# Shaping a minibinder against an MmcQ/YjbR family protein

The starting design is a 63-residue minibinder that lays its third helix against the target, an MmcQ/YjbR family DNA-binding protein from Methanosarcinales.

Target sequence: MRSYSEKEMKDLRCTFEKTVLNWSHVTQKKTFGCPSYQADGKTFAILVTKGVLITKIDMAVKDTLPDQHQDGAIHTSKRNIEHWIRVPMNNEAEIEEIIPIVRRSSEIVLQEE

Starting binder: NNLLGGPMSLKQTRKVIKKMYDEGEISKEVYKKAMKTVKGYEGLTLMDVLILVVLVKQEIASQ

Predicted structure:
């Protein structure tokens, strides 16, 4: 399964992590070959080739993203993943715009019991 | 969303994936790929299985 190519993503991953791994309570692990990020053990983001999966969405923050290349919501009504989205991340300039939605996802998972 | 256990055995993981398929949450193609992928892993949590399903769904949709 090739959901993530480190060859293609190395520079994007490194830049993304410079910000995200500075946040309190955040750790990284590999999940099925994809870098995944946890706040107190609760996953809030997963890197894939040319994108990032976001597990908790604040719609106000989402509305600040460019419209292009969004894949939309990823749903299953029975497993609580109904509001995951994939946000395209194709170059380093996009990372700064994506960070607020990633940050908000981390804050939401920290507030969950 | 029962994140009660930490790591699951391979048998438990496959039981979760099969239940998702039997309940119509995932297609046969997603089920087959997920079942094949988990062969290389032990100690997956329920969250890990949900991530796997999402990754497989996206891989299939991108083809």
């Amino acid at each position: 399964m090739r959901s993530y190519s480190e060859k293609e993503m190395k520079d994007l991953r490194c830049t993304f992590e410079k910000t995200v791994l500075n946040w309190s309570h955040v750790t990284q692990k590999k999940t099925f070959g994809c870098p995944s990020y946890q706040a107190d053990g609760k996953t809030f983001a997963i890197l894939v080739t040319k994108g990032v999966l976001i597990t908790k969405i604040d719609m106000a923050v989402k509305d600040t993203l460019p419209d292009q290349h969004q894949d939309g919501a990823i749903h299953t009504s029975k497993r609580n993943i109904e509001h995951w989205i994939r946000v395209p991340m194709n170059n380093e300039a996009e990372i700064e715009e994506i960070i607020p939605i990633v940050r908000r996802s981390s804050e939401i998972v920290l507030q969950e019991e | 969303n029962n994140l009660l256990g930490g790591p699951m055995s391979l048998k438990q993981t496959r039981k979760v994936i099969k239940k998702m398929y039997d309940e119509g949450e995932i297609s046969k193609e997603v089920y087959k790929k997920a079942m094949k992928t988990v062969k290389g892993y032990e100690g997956l949590t329920l969250m890990d299985v949900l991530i796997l399903v999402v990754l497989v769904k996206q891989e299939i949709a991108s083809q």

On that helix, binder M47, I51 and V54 rest against target W84, while binder L52 and L55 meet target M1. Binder Y41, L44, D48 and L52 gather around target F32. Salt bridges join binder D48 to target K29 and binder E25 to target R79.

All structures and outcomes here are computed predictions, not measurements. Each trial makes substitutions in the binder and is compared with the reference, the best design so far.

## Helix 3 and its surroundings

Q: Trial 1 is L52N/L55E/E59L. L52 packs against target M1 and F32, L55 against target M1, S3 and C34, and E59 grazes target M1. What happens?

A: Predicted affinity falls sharply, and no reliable pose emerges. Polar side chains probably suit this largely nonpolar patch poorly, though the three effects cannot be separated.

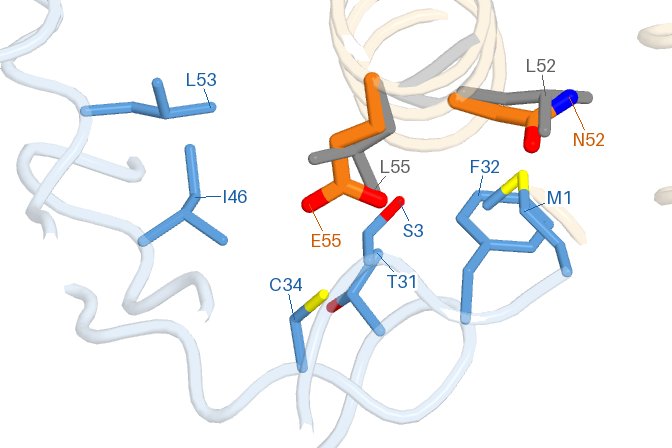
L55E and L52N, overlaid on the earlier pose near target M1, F32 and C34, with old side chains gray, new ones orange and target residues blue. Throughout, dashed lines are the polar contacts of just the one model drawn; the text goes by what most predictions agree on, which may be fewer bonds.

Q: Trial 2, S62E, adds a charge near the end of helix 3, where the serine makes no lasting target contact. Does it matter?

A: The variant scores level with the reference. The glutamate also stays clear of the target, which likely explains why.

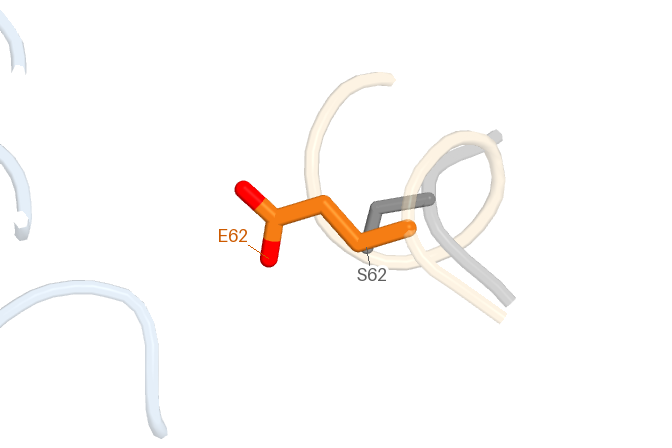
S62E, with no target residue near enough to draw.

Q: Trial 3, V38A, trims a helix 2 residue that has no stable contact with the target. What follows?

A: Predicted affinity holds steady. The alanine finds no partner either, and although binder I51 picks up target F32, the reference stays.

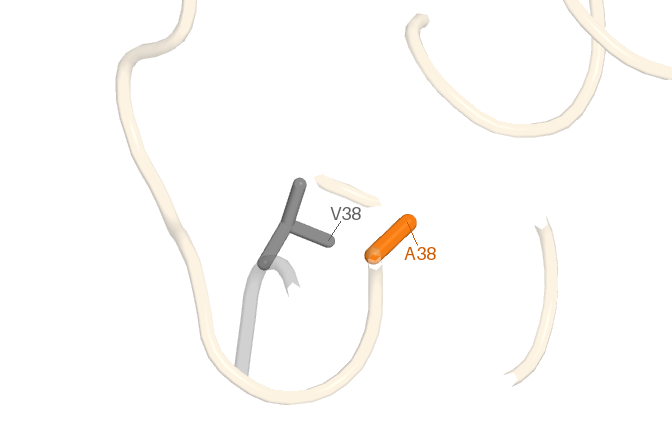
V38A, with no target residue in drawing range.

Q: Trial 4 is N1I/K19W/I51V. N1 and K19 only brush target N80 and R79, respectively, while I51 nestles against target T31, I46 and W84. How does it fare?

A: It scores below the reference and cannot be placed with confidence. Shortening the central I51 may leave a gap, but either companion substitution could contribute.

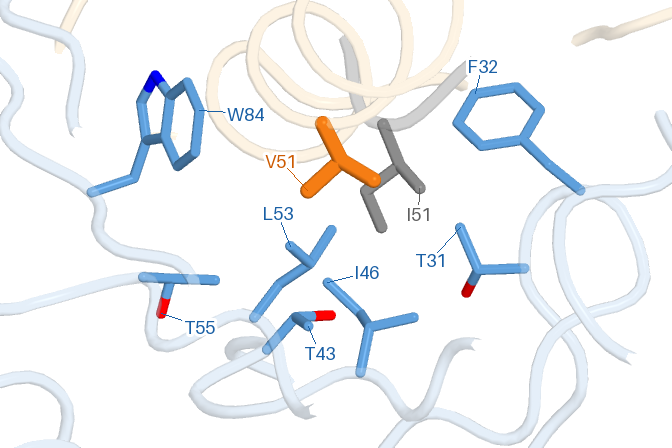
I51V near target T31, I46 and W84.

Q: Trial 5, E25M, replaces a loop glutamate that lies against target K78 and forms the salt bridge with target R79. What is the effect?

A: Predicted affinity falls, and the pose becomes uncertain. Methionine is uncharged, so the likely cost is the lost attraction to these basic residues.

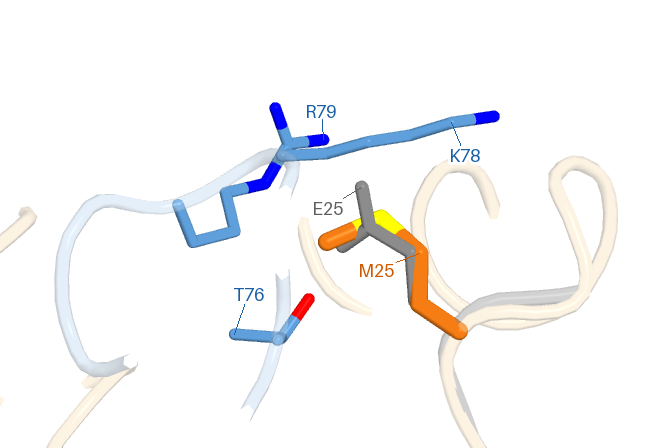
E25M, overlaid on the earlier pose beside target T76, K78 and R79.

Q: Trial 6, Q58I, changes a helix 3 glutamine that only skims target L53, D71 and R86. How does isoleucine compare?

A: Predicted affinity rises, and Q58I enters the reference. I58 packs against target L53, the pose shifts, and binder I51 gains contact with target F32. A nonpolar side chain probably makes a better neighbour for the target's leucine than an amide does.

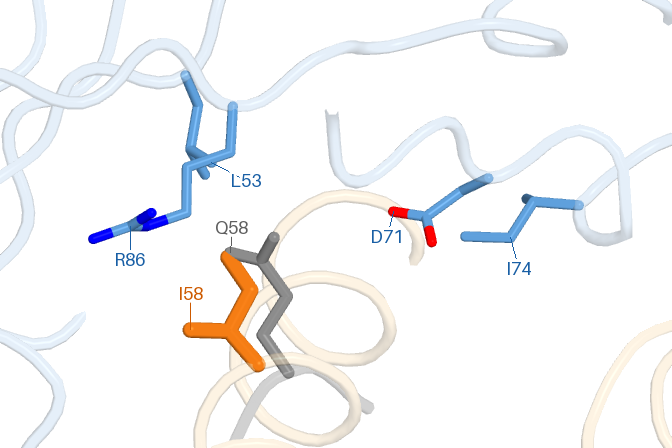
Q58I among target L53, D71, I74 and R86.

Q: Trial 7 is K19S/V54M/I58M. K19 now grazes target S77, V54 sits against target L53, I74 and W84, and I58 meets target L53. What results?

A: The score is essentially unchanged, so the reference stays. S19 hydrogen-bonds to target R79, M54 contacts target G72 and W84, and M58 contacts target V48 and L53. Both helix positions remain hydrophobic, which may explain the tolerance, though gains and losses could be cancelling.

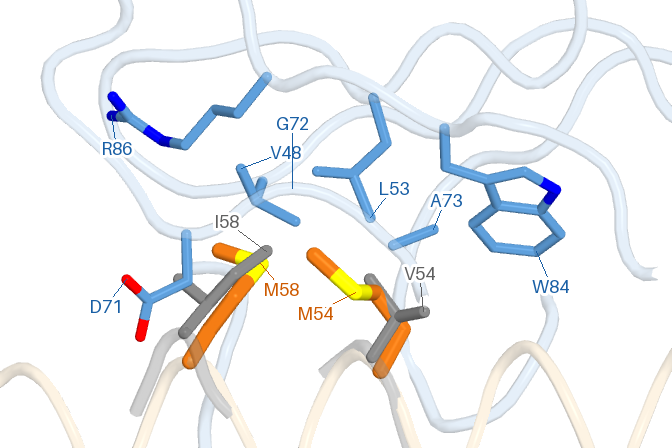
V54M and I58M near target V48, L53, G72 and W84.

## The faces around target F32 and W84

Q: Trial 8 is Y41F/L55R/K57V. Y41 leans on target F32, L55 on target M1, S3, F32 and C34, and K57 on target I74. Where does it rank?

A: It scores far below the reference, with no dependable pose. A long, charged arginine in the snug site of L55 is a plausible cause, although it is not tested alone.

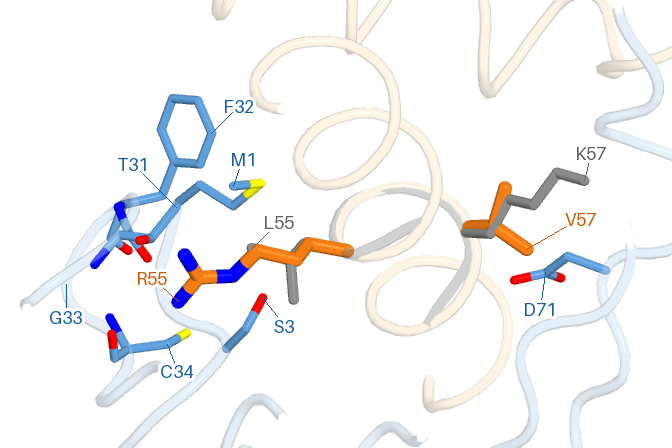
L55R and K57V, overlaid on the earlier pose with target M1, F32, C34 and D71.

Q: Trial 9 is M47Q/V56F/K57S. M47 rests on target W84, V56 scarcely reaches target M1, and K57 lies against target I74. What does the combination do?

A: It scores above the reference, and all three substitutions are carried forward. Q47 packs against target T43 and hydrogen-bonds to it, including to its backbone. F56 settles onto target M1, while S57 just brushes target T76. As the pose shifts, binder I51 loses target F32 and binder V54 loses target L53. The hydrogen bonding and the larger nonpolar surface may both help, but no single substitution can take the credit.

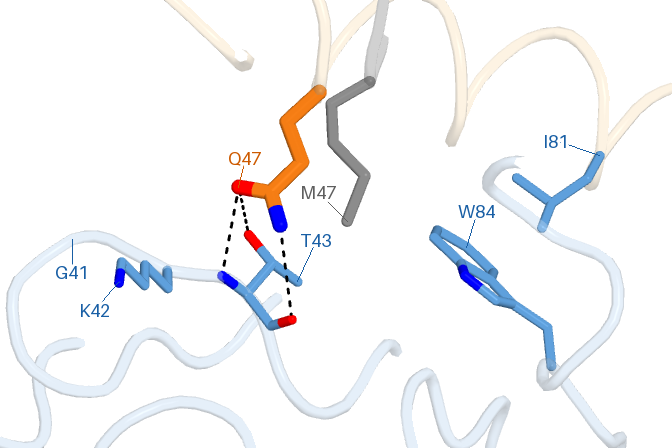
M47Q beside target K42, T43 and W84.

Q: Trial 10 is I26E/L55P/F56Y. I26 has only a glancing contact with target T76, L55 fits against target M1, F32 and C34, and F56 covers target M1. What happens?

A: Predicted affinity falls steeply, and no trustworthy pose is found. Proline lacks the backbone NH that a helix needs, so it may distort helix 3 as well as remove the leucine's packing. The other substitutions may share the blame.

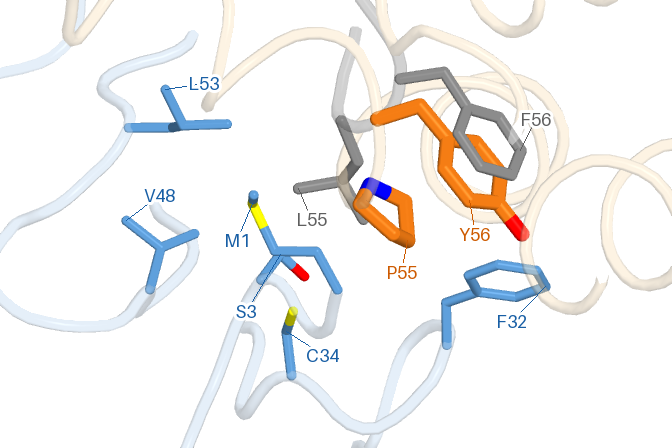
L55P and F56Y near target M1, F32 and C34.

Q: Trial 11 makes only L55V, at the leucine touching target M1, F32 and C34. How does a smaller hydrophobic residue do?

A: It scores far below the reference. V55 contacts target S3 and C34 but no longer reaches target M1 or F32. Being nonpolar is apparently not enough here: leucine's reach seems to matter, and valine is also less suited to a helix.

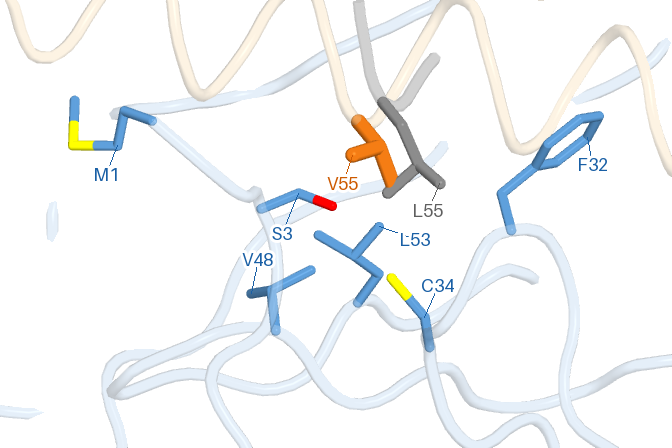
L55V with target M1, S3, F32 and C34.

## The N-terminal loop and helix 3

Q: Trial 12, G5Y, puts a tyrosine in the binder's N-terminal loop, where glycine has no lasting target contact. What is the result?

A: Predicted affinity rises sharply, and G5Y joins the reference. Y5 packs against target K42 and E112 and hydrogen-bonds to the latter. The pose shifts, and binder L50 gains target E82. The ring probably gives the loop an anchor by lying against the nonpolar stems of those charged side chains.

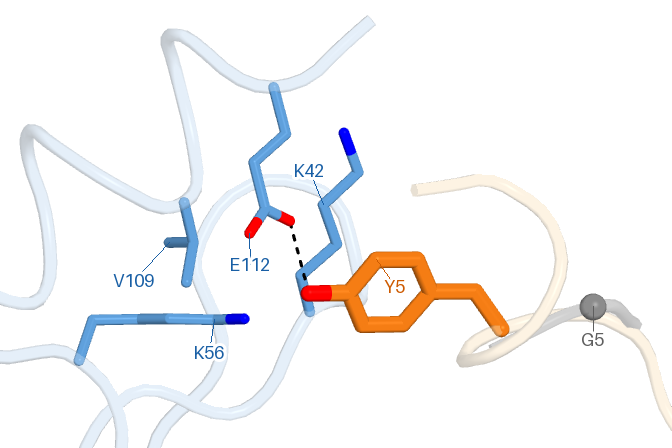
G5Y near target K42, V109 and E112, with the old binder overlaid on the new pose.

Q: Trial 13 is Q47F/D48N/I51V. Q47 hydrogen-bonds to target T43, D48 adjoins target F32, and I51 packs against target T43 and I46. How does it compare?

A: A large fall in predicted affinity follows. F47 touches target T43 and W84 without hydrogen bonding, N48 keeps target F32, and V51 meets target T31, F32, I46 and W84. The pose shifts, bringing binder E25 to target T76 and binder L50 to target I81, while binder Y5 loses target K42 and E112. The new packing apparently cannot make up for the lost anchors at binder positions 5 and 47.

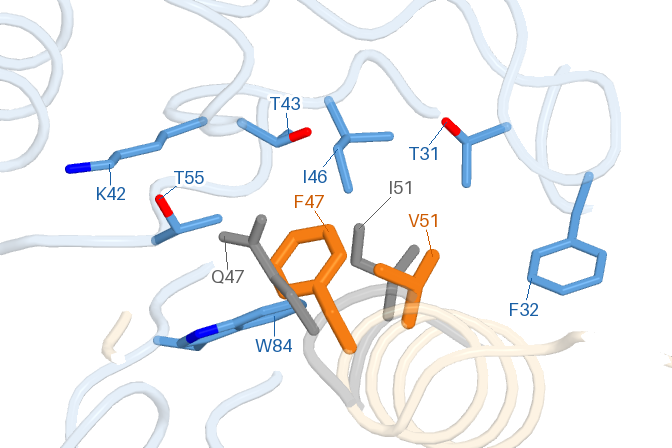
I51V and Q47F among target F32, T43, I46 and W84.

Q: Trial 14 is Y5W/Q47Y/D48F. Y5 engages target K42 and E112, Q47 bonds to target T43, and D48 sits by target F32. What do these aromatics do?

A: The variant scores far below the reference and has no reliable pose. Bulkier rings may crowd the interface or disrupt its hydrogen bonds, but which one matters is unresolved.

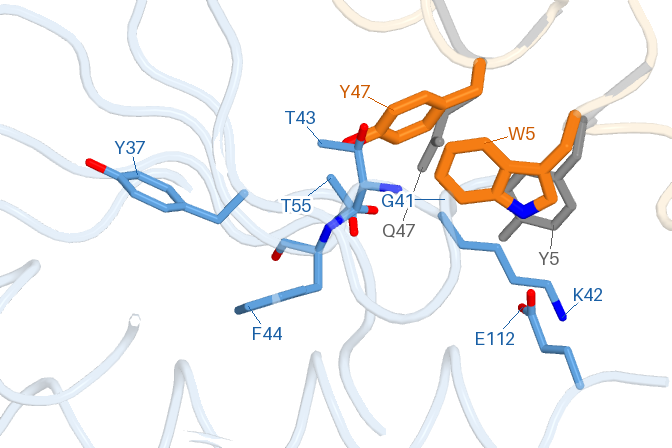
Q47Y and Y5W, overlaid on the earlier pose near target K42, T43 and E112.

Q: Trial 15 is E25I/Y41R/L55Y. E25 now rests on target H75, Y41 on target F32, and L55 on target M1, F32 and C34. What follows?

A: Predicted affinity falls a long way, and the placement is uncertain. Tyrosine may be too large for the leucine's site, though the changes at binder positions 25 and 41 could also be costly.

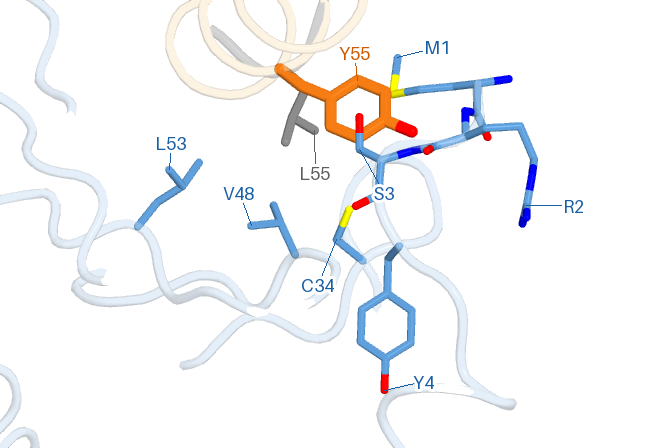
L55Y, overlaid on the earlier pose near target M1, S3 and C34.

Q: Trial 16 is N2S/L3K/Y5F. N2 grazes target E113, L3 has no stable partner, and Y5 packs against target K42 and E112, hydrogen-bonding to the glutamate. What is the outcome?

A: It scores about even with the reference and is not kept. S2 still grazes target E113, K3 brushes target N80, and F5 packs against target K42 and V109. The ring may therefore matter more than the hydroxyl, unless the other substitutions compensate.

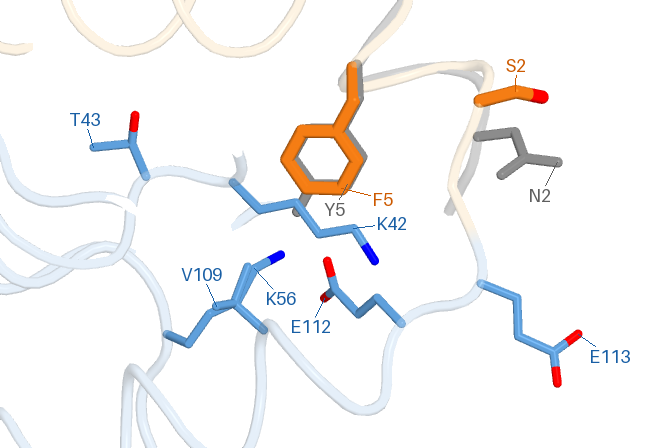
Y5F and N2S near target K42, V109, E112 and E113.

Q: Trial 17, E59K, reverses the charge of a helix 3 residue lightly touching target M1 and R2. Does that register?

A: Predicted affinity falls. K59 just reaches target R2, and binder L50 trades target E82 for target I81. Repulsion between the lysine and the target's arginine is a reasonable explanation, though the contact is faint.

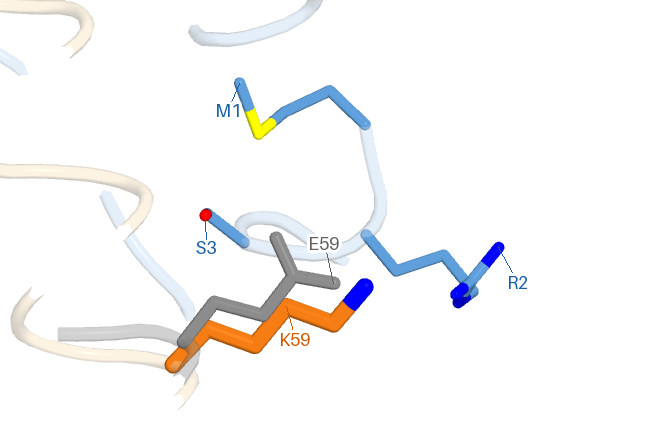
E59K beside target M1, R2 and S3.

## What the target asks of a binder

The best design comes from trial 12 and carries G5Y/M47Q/V56F/K57S/Q58I. It scores far above the start, and its interface is predicted with confidence.

Final binder: NNLLYGPMSLKQTRKVIKKMYDEGEISKEVYKKAMKTVKGYEGLTLQDVLILVVLFSIEIASQ

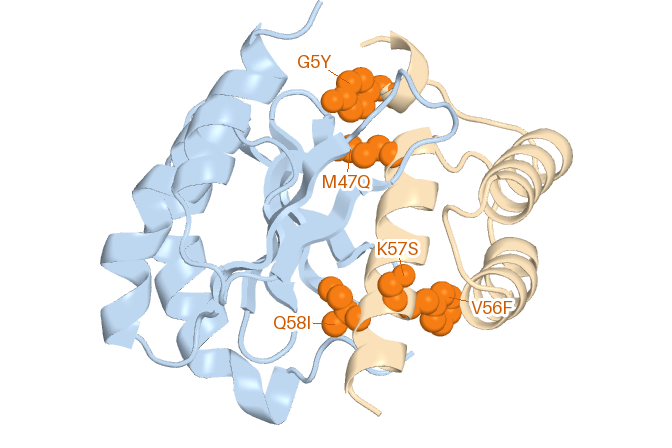
The final complex, with the target pale blue, the binder pale orange and side chains that differ from the start as orange spheres.

The predictions favor a largely hydrophobic face on binder helix 3: L55 against target M1, F32 and C34, I51 against target T43 and I46, V54 against target I74 and W84, and a nonpolar residue at 58 against target L53. Binder T37, Y41, L44, D48 and L52 surround target F32. Binder Q47, bonding to target T43, and F56, covering target M1, are favored as part of a set with S57.

At the edges, the predictions favor tyrosine, or perhaps phenylalanine, at binder position 5 beside target K42. They also prefer glutamate to methionine at 25 and to lysine at 59, while the tested changes at 38 and 62 make little difference.

Above all, they argue against replacing binder L55: every variant that does so scores far lower, although only valine is tested alone. Shortening I51 and placing aromatics at 47 also look risky, but that evidence comes only from combined substitutions.